# Edits to a nanobody against a Butyricimonas immunoglobulin domain

The starting design was a nanobody that lay against a strand of an immunoglobulin domain-containing protein from Butyricimonas. Every structure and outcome here was computed by prediction, and none was measured.

Target sequence: MKKRIVFIFALFLGLTGFGGEGRVMEQSHINFHERVSALGEVLRIVKGLPEKIMVDEGQDVRFSATVSSSDYSVKWFKNGDEIVNGDRFFLSRNGNTATLLIKKVVPEDAGEYSVQFINKEGPIVSKTSLFVVLPE

Starting design, numbered sequentially rather than by an antibody scheme: EVQLVESGGGLVQPGGSLRLSCAASGRTISTYNMGWFRQAPGQEREFVALIRSSGGSTDYSDSAKGRFTISRDNAKNTVYLQMNSLKPEDTGVYFCAALRGDSFTIVYWGQGTQVTVSS

Structure prediction before any mutation:
């Protein structure tokens, strides 16, 4: 049918790109390969931990970090010591995002925190510091 | 008990410099980690710089690195923040803080000093 030939010809000509916009078609093809490669090879921090954070004693604090892939293992650390799920410390994941929730912060919770995302390419790390404010 | 009093704030043009001072009384600050924090209008108070009691090591926020220098003079019981290459984004109230020696627990605050960077 003539209309099908016209559709194929229009799609093949790439009115959105390949004629005068040959760069657009090539750019789209290059971008597709680059995106596929990035998704399959290297973890990147998409959204890191906040740089430094300050909370009052007794408040809750939430740290979240997002990476470029869901294919990772994750560990959280306080002052270099690994954090595990427990009394006031809750670790969770949702897709590409890892979260640490600290309930009812006490002065001893103040310190340096980090999240380590690990895949076969090795670890990547995001860091923050938690300051705890005591009542006067 | 430690009392902290900031001074040296003011109005400055972009690219200018200010030196903030934090005079402590009541106790020597030699055993405290000392910090500077700031609060812009409508924002939460944020970390700027830290100087540790032991060894005098320092840490800075990303926005302060390369432009600000924290120092301490234990003989004068005073902490300083030298602020260079000031930007409008640096506008806010700057607070001195004393932290419990081996932790990031803030135990004392100063009253704050206003810094305004305006063209």
């Amino acid at each position: 049918m003539k209309k099908r030939i016209v559709f194929i010809f229009a799609l093949f000509l790439g009115l959105t790109g390949f004629g005068g916009e040959g760069r657009v078609m090539e750019q789209s093809h290059i971008n597709f390969h680059e995106r596929v490669s990035a998704l399959g090879e290297v973890l990147r921090i998409v959204k890191g931990l906040p740089e430094k954070i300050m909370v009052d004693e007794g408040q809750d604090v939430r740290f979240s970090a997002t990476v470029s892939s869901s294919d990772y293992s994750v560990k959280w650390f306080k002052n270099g010591d690994e954090i595990v799920n427990g009394d006031r410390f809750f670790l969770s994941r949702n897709g590409n995002t890892a979260t640490l929730l600290i309930k009812k912060v006490v002065p001893e919770d103040a310190g340096e925190y980090s999240v380590q995302f690990i895949n076969k390419e090795g670890p990547i790390v995001s860091k923050t510091s938690l300051f705890v404010v005591l009542p006067e | 008990e430690v009392q902290l009093v900031e001074s040296g704030g003011g109005l400055v043009q972009p690219g200018g410099s200010l030196r903030l001072s934090c005079a402590a009384s009541g106790r020597t600050i030699s055993t405290y980690n000392m910090g500077w924090f700031r609060q812009a209008p409508g924002q939460e108070r944020e970390f700027v710089a830290l100087i540790r009691s032991s060894g005098g090591s320092t840490d800075y926020s990303d926005s302060a690195k390369g432009r600000f220098t924290i120092s301490r003079d234990n003989a004068k019981n005073t902490v300083y923040l030298q602020m260079n290459s000031l930007k409008p984004e640096d506008t806010g109230v700057y607070f001195c803080a004393a932290l419990r020696g081996d932790s990031f627990t803030i135990v004392y605050w100063g009253q704050g000093t206003q810094v305004t960077v305006s063209s």

The binder's CDR3 loop ran alongside that strand, with backbone hydrogen bonds from Phe104 to target Val132 and from Ile106 to target Val132 and Leu134. Framework residues Phe37, Arg45, Phe47 and Trp109 together covered target Met54 and Phe131. In CDR2, Arg52 formed a salt bridge with target Glu112, and Asp59 with target Lys52.

(1) The first variant changed aspartate 59 to serine and phenylalanine 104 to isoleucine. Asp59 had paired with target Lys52, while Phe104 had lain against target Gly111, Glu112 and Ser129 through Phe131. Given these edits, the variant was expected to bind far more weakly than the start. It could not be placed reliably on the target. Losing the charge, the ring or both may have been responsible.

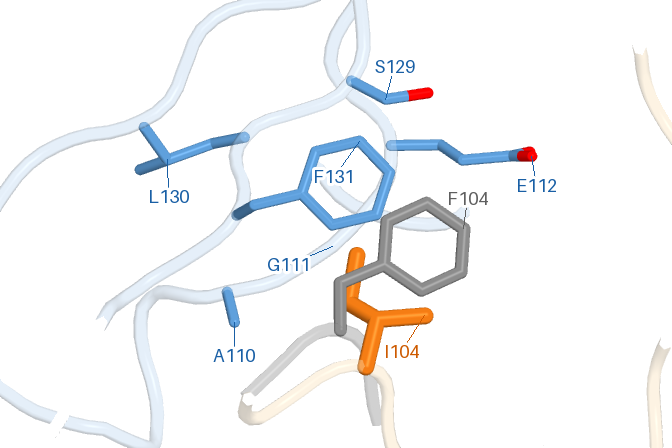
Phenylalanine 104 to isoleucine, laid onto the earlier pose near target Gly111 and Phe131, with the old side chain gray, the new one orange and target residues blue. Only one of the repeated predictions is pictured each time, with dashes for its possible hydrogen bonds; only those that persist from model to model count as bonds in the text.

(2) Next came asparagine 33 to aspartate and threonine 105 to glutamate. Asn33, in CDR1, had no lasting target contact; Thr105 had hydrogen-bonded to the backbone of target Pro107 and touched Leu134. The prediction read as a probable gain in affinity, and both edits were kept. Glu105 rested against Pro107 and Leu134 without the hydrogen bond, Asp33 made no persistent contact, and binder Phe104 exchanged target Leu130 for Ala110. The hydrogen bond seemed dispensable, though neither edit could be credited alone.

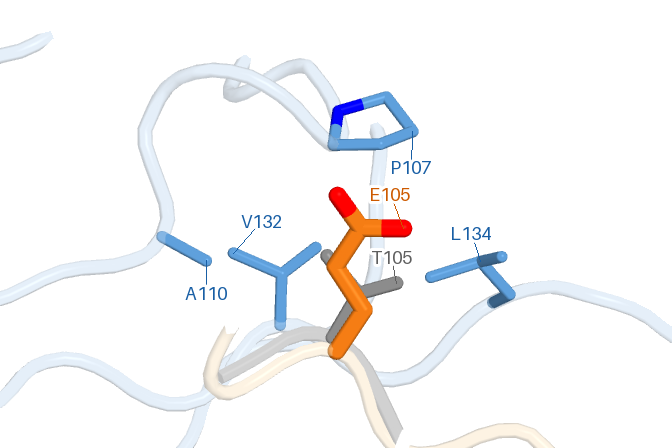
Threonine 105 to glutamate, beside target Pro107 and Leu134.

(3) Changing glutamate 105 to valine replaced the side chain lying against target Pro107 and Leu134. The predicted effect on affinity was beneficial, and this became the best design so far. Val105 touched the same residues, while binder Trp109 gained target Val133 and Ile106 lost target Met54. A nonpolar side chain probably suited these nonpolar neighbours better than a carboxylate, which is costly to shield from water.

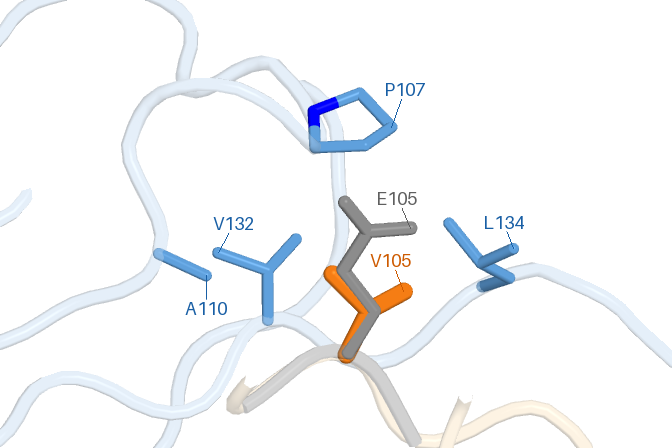
Glutamate 105 to valine, beside target Pro107 and Leu134.

(4) This variant combined phenylalanine 104 to glycine with valine 107 to isoleucine. The ring had spanned target Ala110 through Glu112, Ser129 and Phe131, and Val107 had touched target Leu134. Binding was expected to fall far short of the best design so far. Ile107 still met Leu134, but Gly104 retained only the backbone bond to Val132. The lost ring was the likelier cause, though it was not tested alone.

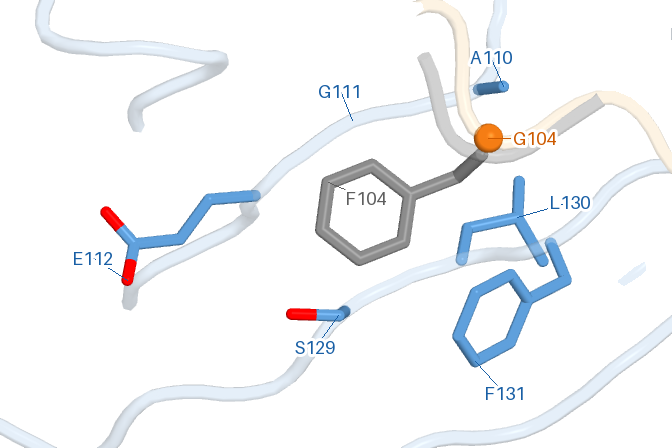
Phenylalanine 104 to glycine, near target Gly111, Ser129 and Phe131.

(5) Phenylalanine 104 to isoleucine was then made alone, replacing the same broadly contacting ring. The likely result was a loss in affinity. Ile104 kept the backbone bond and touched target Ala110, Gly111, Leu130 and Phe131, but not Glu112 or Ser129. A side chain branched next to the backbone may have fitted this surface less well.

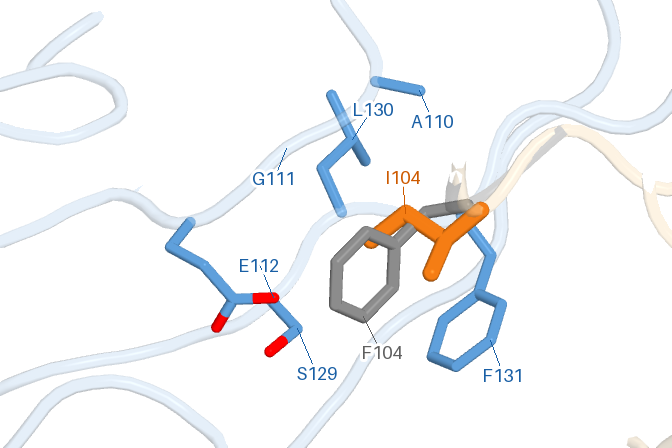
Phenylalanine 104 to isoleucine, near target Ala110, Leu130 and Phe131.

(6) The edit isoleucine 106 to phenylalanine altered a residue that lay against target Phe131 and Val133 and bonded to the strand's backbone. The modelled effect on affinity was severely detrimental. No dependable binding arrangement emerged. The ring may have been too bulky for a position held so close to the strand.

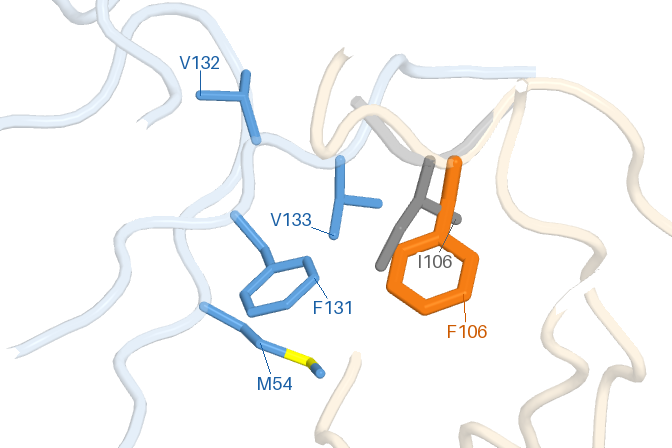
Isoleucine 106 to phenylalanine, near target Met54, Phe131 and Val133.

(7) Isoleucine 106 to threonine was paired with valine 107 to phenylalanine. The old residues had together covered target Phe131, Val133 and Leu134. The variant was expected to trail the best design so far by a wide margin, and its position on the target was uncertain. A hydroxyl among nonpolar groups at 106, or crowding at 107, could have explained this.

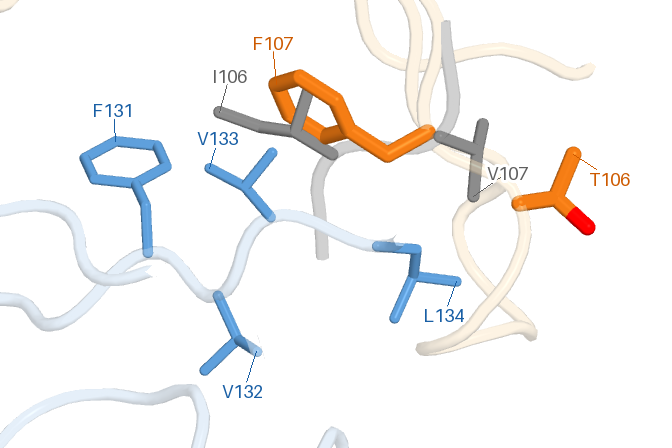
Isoleucine 106 to threonine and valine 107 to phenylalanine, laid onto the earlier pose beside target Phe131 through Leu134.

(8) Two CDR3 edits followed, aspartate 102 to glycine and phenylalanine 104 to leucine. Asp102 had no lasting target contact, whereas Phe104 had reached from target Ala110 and Glu112 to Phe131. Affinity probably rose, by prediction, and both edits were carried forward. Leu104 touched Gly111, Leu130 and Phe131 and kept the backbone bond; Gly102 made no persistent contact. Leucine's contacts resembled those of isoleucine in variant 5, so they did not explain the gain. Its different branching, or a loop relaxed by glycine, might have contributed.

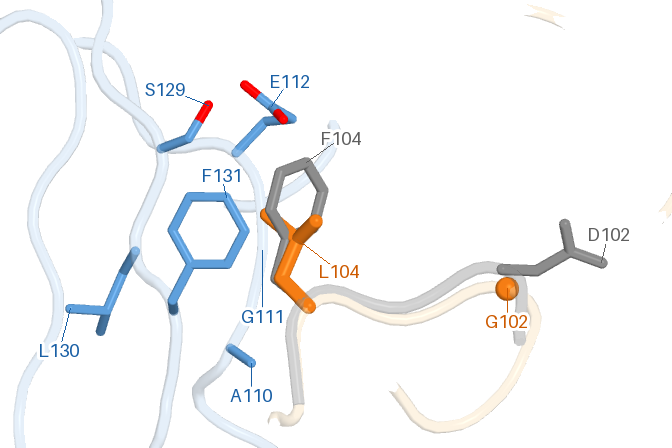
Phenylalanine 104 to leucine and aspartate 102 to glycine, with target Gly111, Leu130 and Phe131.

(9) Aspartate 59 to lysine reversed the charge of the residue paired with target Lys52. The computed effect on affinity was detrimental. Lys59 formed a salt bridge with target Glu112 instead. The new pairing apparently did not repay the old one, perhaps because it also put a positive charge near target Lys52.

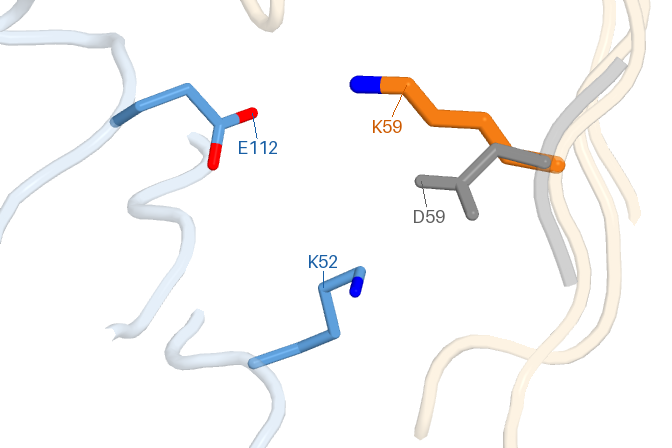
Aspartate 59 to lysine, with target Lys52 and Glu112.

(10) Leucine 104 to tyrosine put a ring where leucine had touched target Gly111, Leu130 and Phe131. The variant was expected to bind about as well as the best design so far, which was retained. Tyr104 gave up Leu130, reached Ala110, Glu112 and Ser129, and hydrogen-bonded to Glu112. That bond may merely have replaced bonds to water, so wider contact brought no evident gain.

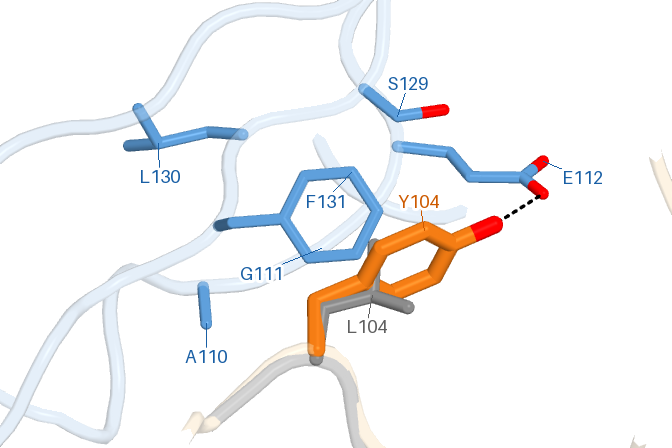
Leucine 104 to tyrosine, near target Glu112, Ser129 and Phe131.

(11) Leucine 104 to tyrosine was repeated with valine 107 to leucine, altering the residues against target Phe131 and Leu134, respectively. The prediction suggested no real difference in affinity, and neither edit was kept. Tyr104 again bonded to Glu112, Leu107 still touched Leu134, and binder Trp109 gained a backbone hydrogen bond to target Glu136. Position 107 appeared to tolerate a slightly larger aliphatic side chain.

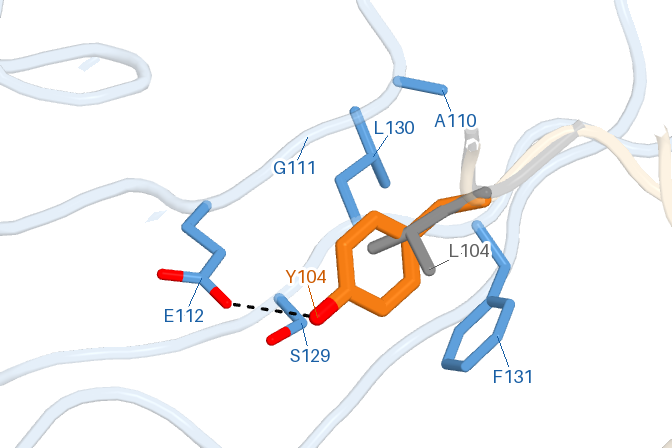
Leucine 104 to tyrosine, near target Gly111, Glu112 and Phe131.

(12) Aspartate 33 to serine accompanied leucine 104 to glycine. Asp33 had no regular target partner, while Leu104 had covered target Gly111, Leu130 and Phe131. The predicted effect on affinity was strongly detrimental. Ser33 also found no partner, and Gly104 kept only its backbone bond. As in variant 4, backbone pairing seemed insufficient without a side chain at 104.

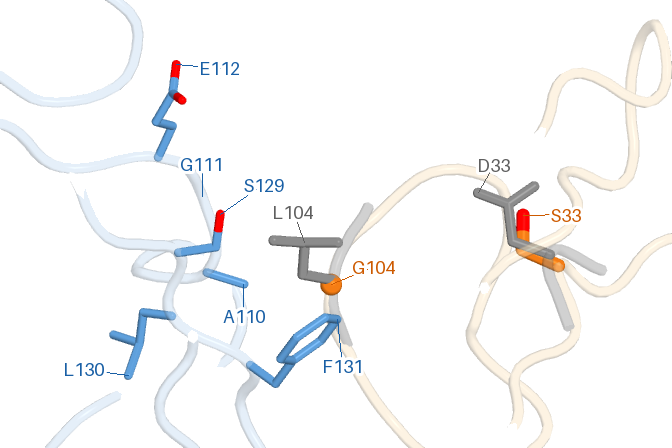
Leucine 104 to glycine and aspartate 33 to serine, with target Gly111, Leu130 and Phe131.

(13) Leucine 104 to valine and isoleucine 106 to valine shortened two side chains that both touched target Phe131. Binding was expected to be much weaker than for the best design so far. The backbone bonds survived, but Val104 touched only Ala110 and Phe131, and Val106 only Val133. Thinner nonpolar coverage was the likely cause, though each edit's share was unknown.

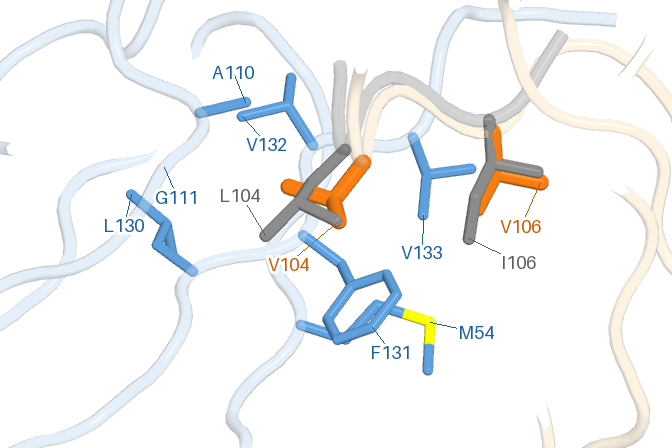
Leucine 104 to valine and isoleucine 106 to valine, around target Phe131 and Val133.

(14) Aspartate 59 to serine was combined with leucine 104 to aspartate, replacing the partner of target Lys52 and a residue against Gly111, Leu130 and Phe131. The forecast was a probable loss in affinity. Ser59 held no lasting contact, and Asp104 kept only Phe131 and the backbone bond. Both the missing salt bridge and a charge on a largely nonpolar patch could have contributed.

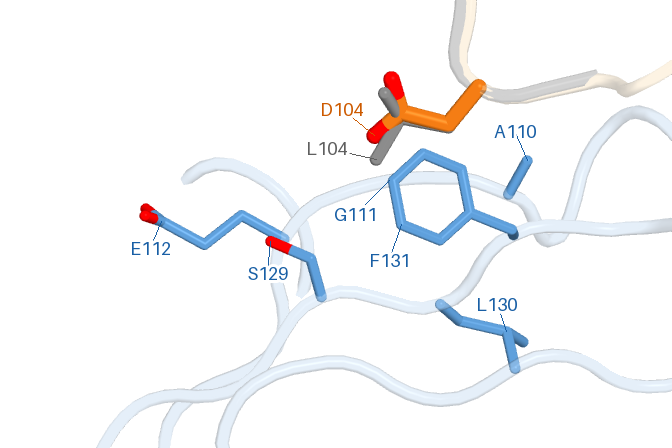
Leucine 104 to aspartate, near target Gly111, Glu112 and Phe131.

(15) Leucine 99 to proline changed a residue at the base of CDR3 that touched target Phe131. The modelled effect on affinity was a large loss. The binder could not be positioned with any certainty. Proline lacks a backbone amide hydrogen and restricts the chain, so it may have distorted the loop.

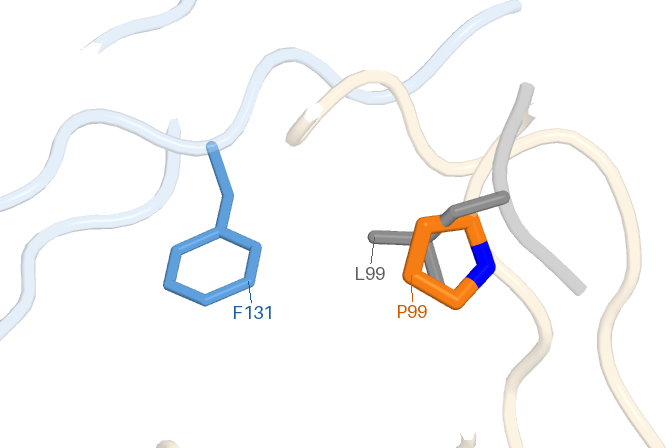
Leucine 99 to proline, with target Phe131.

(16) Leucine 99 to valine and leucine 104 to aspartate altered two residues resting on target Phe131. The variant was expected to bind less well than the best design so far. Val99 no longer reached the target consistently, and Asp104 again kept only Phe131 and the backbone bond. Reduced nonpolar contact at either position may have been responsible.

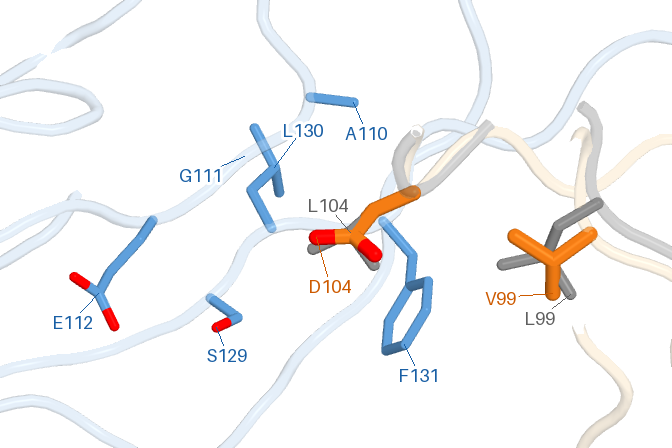
Leucine 104 to aspartate and leucine 99 to valine, near target Gly111 and Phe131.

The best design overall was variant 8, which carried Asp33, Gly102, Leu104 and Val105. Its interface was modelled with confidence, and it was predicted to bind far better than the start.

Final design: EVQLVESGGGLVQPGGSLRLSCAASGRTISTYDMGWFRQAPGQEREFVALIRSSGGSTDYSDSAKGRFTISRDNAKNTVYLQMNSLKPEDTGVYFCAALRGGSLVIVYWGQGTQVTVSS

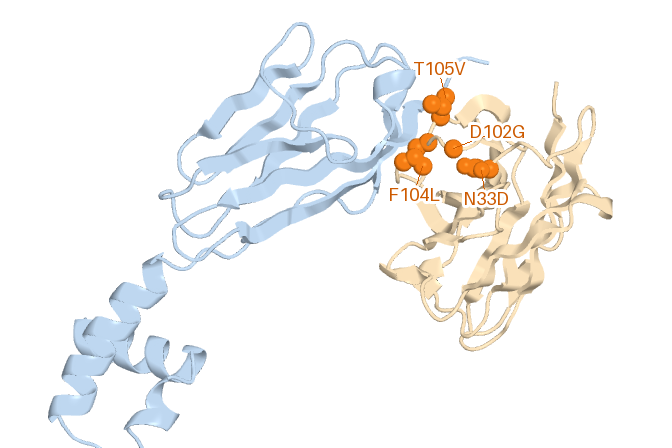
The final complex, with the target pale blue, the binder pale orange and the side chains that differ from the start as orange spheres.

The predictions favored a binder whose CDR3 paired with the backbone of target Val132 and Leu134 while nonpolar side chains surrounded target Phe131 and the framework covered Met54. On the binder, they favored leucine or tyrosine at 104, valine at 105, isoleucine at 106, valine or leucine at 107, leucine at 99, and aspartate at 59 facing target Lys52. Asp33 and Gly102 were retained, but their own contributions were never isolated.

The predictions disfavored isoleucine at 104, phenylalanine at 106, proline at 99 and lysine at 59. Variants with glycine, valine or aspartate at 104, or with threonine or valine at 106, also fared poorly, though always alongside another edit.